Q: The target is the alkaline proteinase inhibitor from Yersinia ruckeri: SSLVLPKVGDLSGQWQLQLNVSGAKICDIELKNTPITPDLIWHASGDTDCLSQLLGSAPQGWRPTPDGIMLTDETGSAVAFFERAQNGYENTLPDDAGVIVLRRVQE

The starting binder is an antibody Fv: VH: EVQLVQSGAEVKKPGESLKISCKGSGYGYWVNYIGWVRQMPGKGLEWMGIILIHPSHIRYSPSFQGQVTISADKSITTAYLQWSSLKASDTAMYYCARLDLIGNAKYWGQGTLVTVSS VL: DIVMTQTPLSSPVTLGQPASISCRSSQSLLYRGVLDLLSWLQQRPGQPPRLLIYDASTRFSGVPDRFSGSGAGTDFTLKISRVEAEDVGVYYCMQNRESPYTFGGGTKVEIK

Modelled complex:
């Protein structure tokens, strides 16, 4: 159920972000299970230049929510929210202008 | 760092056209939101519309739909606000702002004063 | 459209004393169960607006800690713990919960 808060260990790992348009670059990001603030914010890291160009700033943290994943700065302030969707997690840009997809890297 | 530099003040007559600009630095070419805000003399702030520069997408506030044109040139990271035929009631200060993905207006241009008088 | 109602319209304050500005929205600004999408802006005389607080309570970079935001849902407050001369200006709340984004009517803070 989407009402159950996912555990950090279930979401941690290697992920990719991509704007859903032809030719968009893929940005690598790792969602770590190492806390920044205990029980609130966990470390995120990745390709800083790619992430900054895609999101406006490179996120330094993350947290689970009941229906998604929030990427944050190091203080926990929101950078972007990704809700659960069929192909991973999605940030739907305002007025359906586009979608940024957050998807696990398959090994 | 993000900076927004707007074009200079304009003095115009009713019926003339005008295009003002907001040039950013520190933008990525992918997801950049620019909003335009009007402040009439002695009045508060009003959102006019928002443009996502790439992919190009524009949303006007209803009272400004059809009254102005918002556009952008992604190659020089510049957003535009333009009128085909100015009215005296268009006299105002116009600001651009850069929004983050949540919609917070974190960075603001210096403003462009537009004066329209007979 | 979400209507934003600010009070007071004018807040004359003695230097060094606190100021409190209220903002009420016509609808809840809660987003995804986690964020209240409410900002506070400062506009000093003759200057562009400047972001002070976003997400109801998060202070923007470079903003002094005498500025604080609180509230949730439909009721929000900006507090200035000790007003300084440079705090003179008009303060606006703004919602970015849904399009079109809307501002409150503004509160003029001035030194008496």

Where do they meet?

A: The VH loops cover a hydrophobic patch around target L19, L54, L55 and L93 and reach the acidic D95. VL lies against target M70, F81 and E83. Numbering is sequential along each chain, and residues without a VH or VL label are the target's. All structures and binding effects here are predictions, not experimental findings.

Q: What does VH H57->Y do in CDR-H2?

A: Computed binding stays about level, so the parent sequence, meaning the best so far, keeps histidine. That residue touches D95 and A97 and hydrogen-bonds to the D95 backbone. Tyrosine cannot be placed reliably, so contacts offer no explanation.

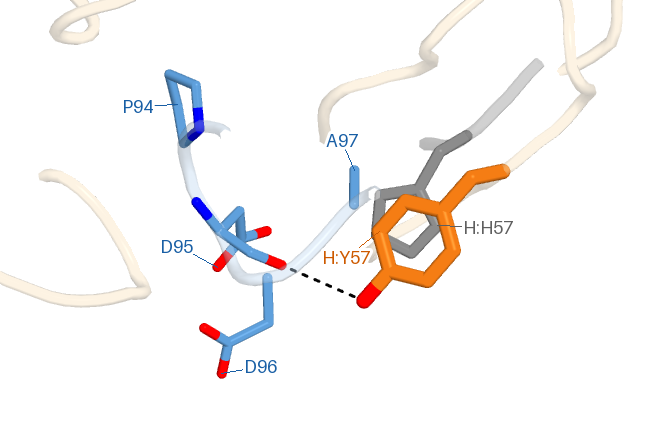
VH H57->Y, with the old side chain gray, the new one orange and target P94 through A97 blue. In every panel, a dashed line is a polar contact in that particular model; the text goes by what most predictions agree on, which may be fewer bonds.

Q: And VH Y33->L, in CDR-H1?

A: It is predicted to bind far better and enters the parent sequence. Both side chains rest on L93 and P94, but VH Y29 now reaches S52 and G56, while some contacts elsewhere drop away. The smaller, nonpolar leucine may let the loop settle better against the target.

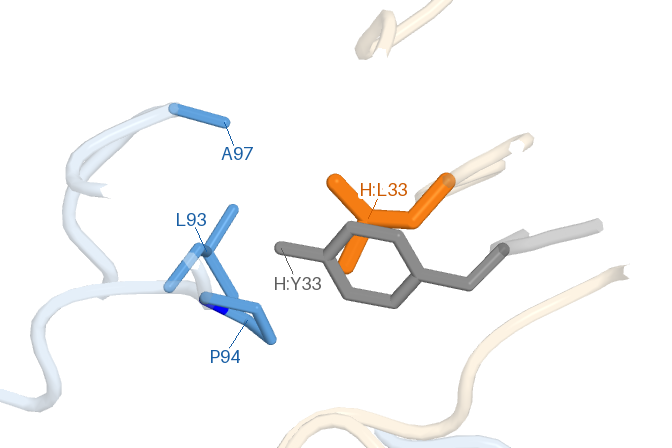
VH Y33->L beside target L93, P94 and A97.

Q: How does VH W30->L fare in the same loop?

A: Predicted binding is much the same, and tryptophan stays. Leucine gives up C27, C50 and a side-chain hydrogen bond to Q53. It keeps K25, Q53, L54 and the backbone hydrogen bond with Q53, which may be the part that matters.

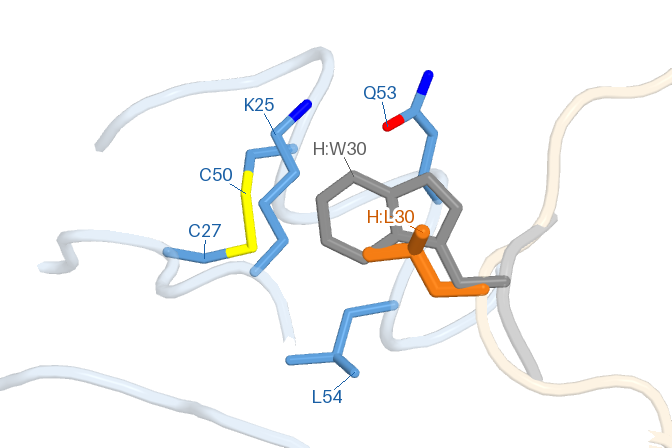
VH W30->L among target K25, C27, C50, Q53 and L54.

Q: What about nearby VH G28->T?

A: Computed binding goes down, so glycine remains. Either residue only grazes Q53, yet VH L33 and VH L101 both lose L93. Glycine may allow a loop shape that branched threonine disturbs.

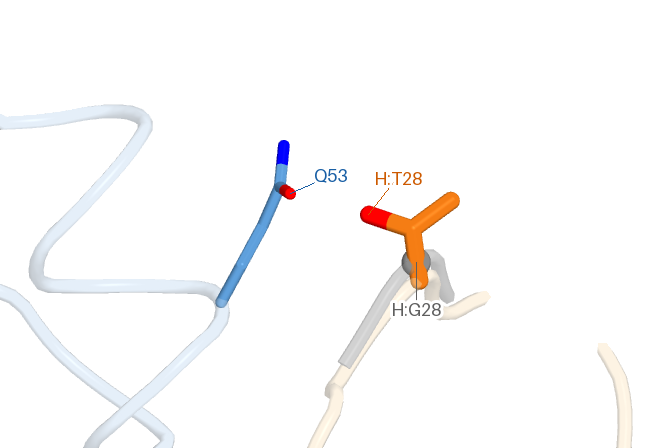
VH G28->T near target Q53.

Q: What comes of VH I102->F, in CDR-H3?

A: This design is predicted to bind more tightly and becomes the parent sequence. Isoleucine touches only A78, whereas phenylalanine lies along A78, V79, A80 and F81. Its broad ring probably covers this nonpolar stretch more fully.

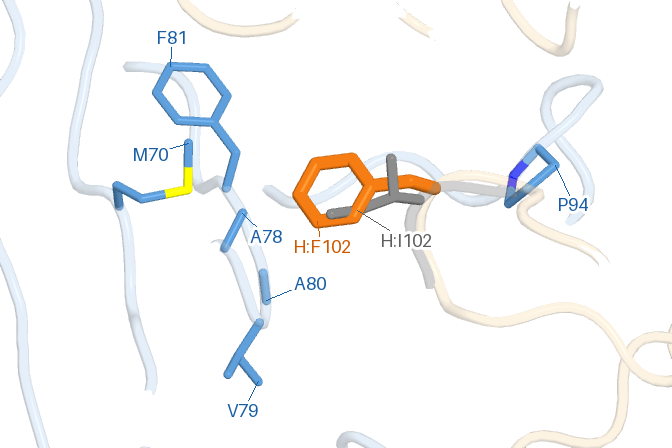
VH I102->F alongside target A78 through F81.

Q: Suppose VH H57->Y is repeated on this parent sequence?

A: Again computed binding hardly moves, and histidine stays. Here histidine touches only A97, while tyrosine adds hydrogen bonds to D95 and VH R59 gains a salt bridge there. VH I50 and VL S99 lose D95, however, so the effects may cancel.

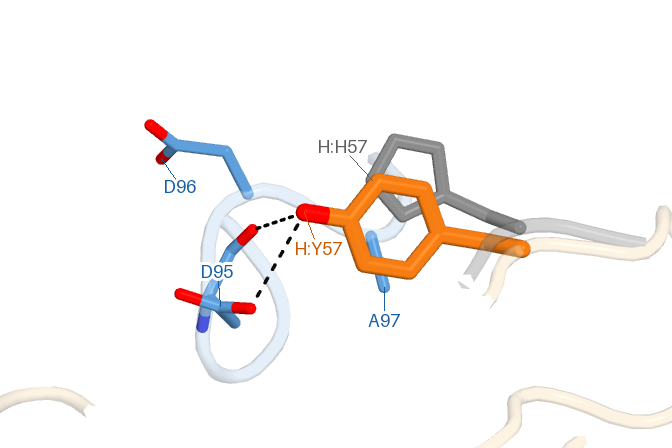
VH H57->Y beside target D95, D96 and A97.

Q: How does the round with VH L101->V, in CDR-H3, go?

A: The variant is predicted to bind far more weakly and is dropped. Leucine reaches L55 and I100, while the shorter valine meets A80 and L93 instead. VH Y29 also loses S52 and G56. Hydrophobic character alone seems insufficient without leucine's reach.

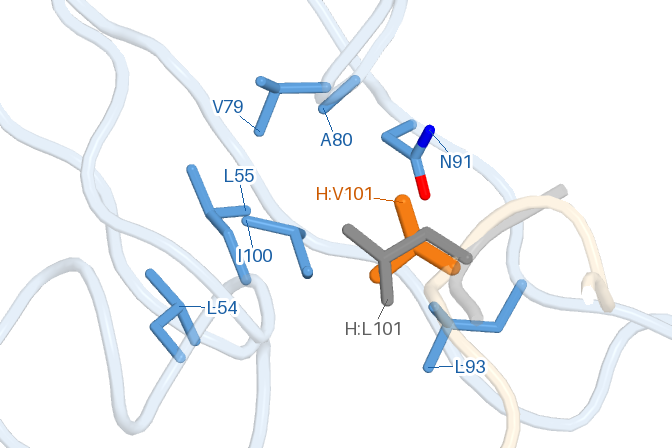
VH L101->V among target L55, A80, L93 and I100.

Q: What does VL R32->K do in CDR-L1?

A: Computed binding goes up, and lysine joins the parent sequence. Both residues touch F81 and form a salt bridge with E83, so their own contacts do not explain the gain. VL V34 picks up F81, perhaps because the slimmer lysine leaves it room.

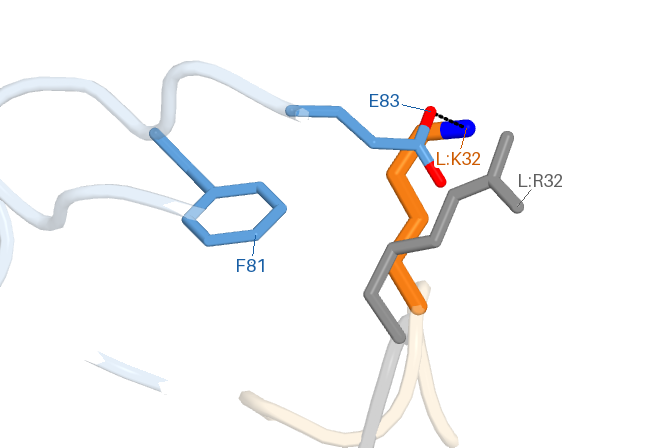
VL R32->K beside target F81 and E83.

Q: And VL D55->L, in CDR-L2?

A: It is predicted to bind worse, so aspartate stays. Neither side chain does more than brush A78, leaving leucine little to bury itself against. VL V34 loses F81 and VL L35 loses A78, suggesting that the neighboring loop is disturbed.

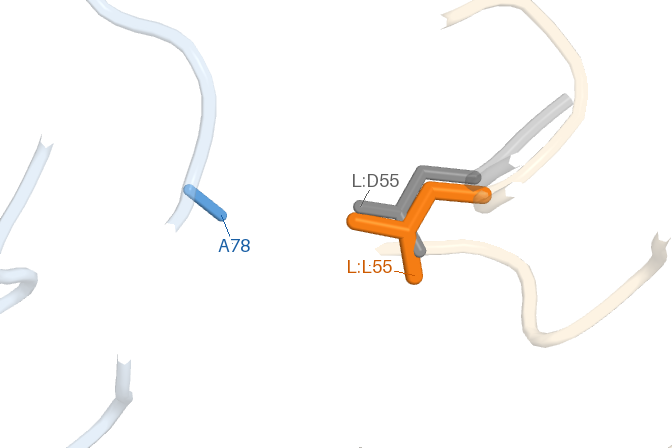
VL D55->L near target A78.

Q: What happens with VH H57->M?

A: Computed binding falls, and the change is set aside. Methionine keeps A97 but lacks histidine's hydrogen bond to the D95 backbone. Since tyrosine is tolerated, a ring with a polar group may suit this acidic loop better than a flexible nonpolar chain.

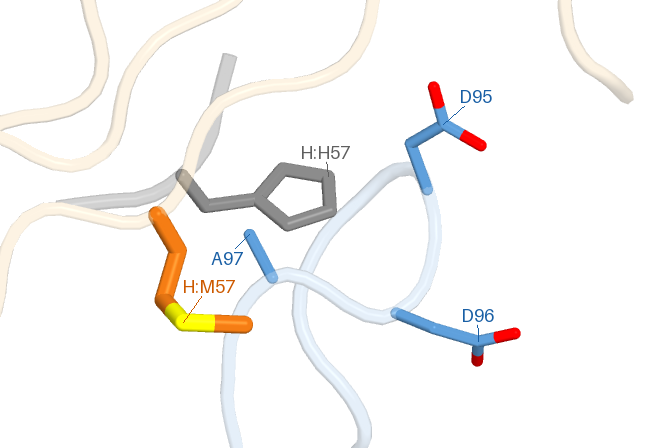
VH H57->M next to target D95, D96 and A97.

Q: How about VH L52->M, also in CDR-H2?

A: The two are predicted to bind about equally, and leucine remains. Methionine adds L19 and L93 to the existing A97 contact, but VH Y29 loses S52 and Q53, possibly offsetting the extra packing.

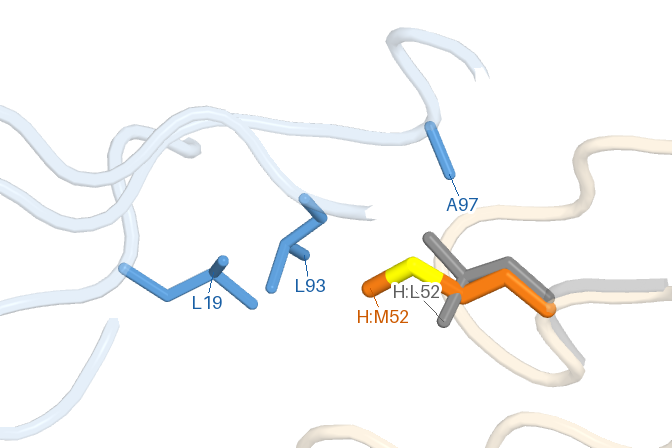
VH L52->M among target L19, L93 and A97.

Q: What follows from VL V34->T, in CDR-L1?

A: Computed binding goes down slightly, so valine stays. The similarly shaped threonine keeps T65, M70 and F81, but its hydroxyl may be less suited to these largely nonpolar neighbors. Elsewhere, VH H57 loses its hydrogen bond to D95.

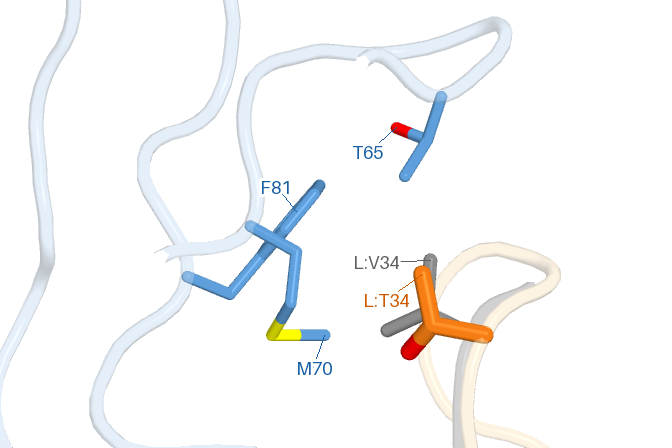
VL V34->T against target T65, M70 and F81.

Q: And the round with VH R59->H, in CDR-H2?

A: Predicted binding holds about steady, and arginine is kept. Histidine still touches D95, replacing the salt bridge with a hydrogen bond. A polar partner may be enough here, even without a full charge.

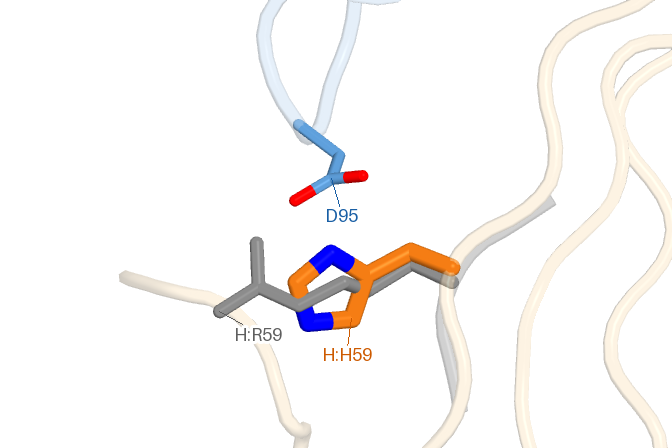
VH R59->H beside target D95.

Q: Back in CDR-H1, what does VH W30->Y do?

A: It makes little difference to computed binding and is not adopted. Tyrosine loses C27 and C50, but retains L54 and the hydrogen bonds with Q53. It also adds a hydrogen bond to K25, which may make up for its smaller ring.

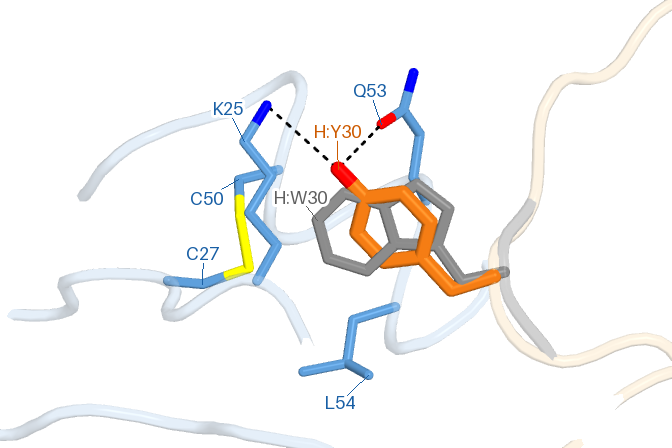
VH W30->Y among target K25, C27, C50, Q53 and L54.

Q: And VH W30->I?

A: This too is predicted to bind about as well as the parent sequence, which stands. Isoleucine trades C27, C50 and the side-chain hydrogen bond for contact with L19. Like leucine and tyrosine, it preserves K25, L54 and the backbone bond with Q53, suggesting that several bulky residues can serve.

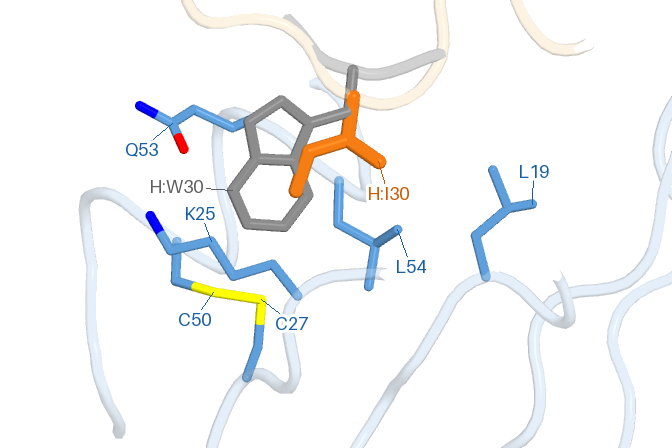
VH W30->I with target L19, K25, Q53 and L54.

Q: What about VH F102->W, in CDR-H3?

A: Computed binding drops sharply, so phenylalanine stays. Tryptophan keeps A78 through F81 and adds M70 and a hydrogen bond to the V79 backbone. However, VH Y29 loses S52 and Q53, and VH V31 trades L19 for L54. The larger ring may shift the whole antibody, gaining local contacts at a cost to the overall fit.

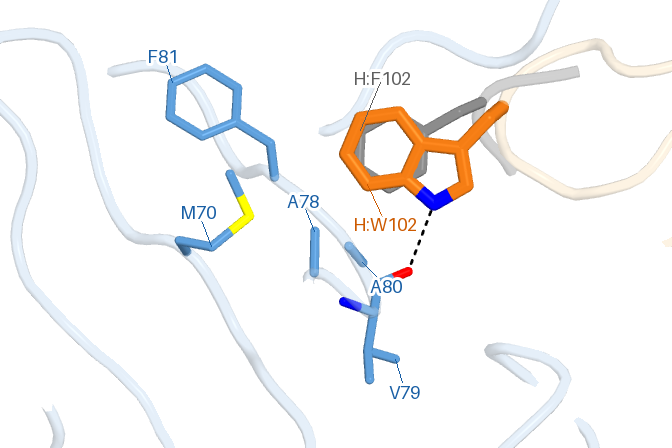
VH F102->W alongside target M70 and A78 through F81.

Q: Which design ranks highest overall?

A: The one carrying VH Y33->L, VH I102->F and VL R32->K: VH: EVQLVQSGAEVKKPGESLKISCKGSGYGYWVNLIGWVRQMPGKGLEWMGIILIHPSHIRYSPSFQGQVTISADKSITTAYLQWSSLKASDTAMYYCARLDLFGNAKYWGQGTLVTVSS VL: DIVMTQTPLSSPVTLGQPASISCRSSQSLLYKGVLDLLSWLQQRPGQPPRLLIYDASTRFSGVPDRFSGSGAGTDFTLKISRVEAEDVGVYYCMQNRESPYTFGGGTKVEIK

It is predicted to bind far better than the start, and its interface is modelled with confidence.

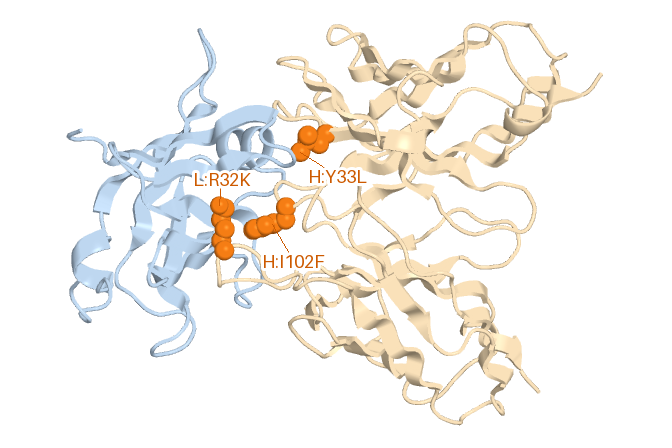
The whole complex, with the target pale blue, the binder pale orange and the side chains that differ from the start as orange spheres.

Q: So what does this target want from a binder?

A: The predictions favor hydrophobic side chains of well-matched size: leucine at VH 33 against P94, leucine at VH 101 reaching L55 and I100, and phenylalanine at VH 102 along A78 through F81. Around them, they favor lysine at VL 32 facing E83, valine by a small margin at VL 34, and a polar ring at VH 57 near D95. VH 59 accepts arginine or histidine, VH 52 leucine or methionine, and VH 30 several bulky residues.

They weigh most heavily against valine at VH 101, tryptophan at VH 102 and tyrosine at VH 33. They also disfavor methionine at VH 57, threonine at VH 28 and leucine at VL 55, even though the last two positions scarcely meet the target.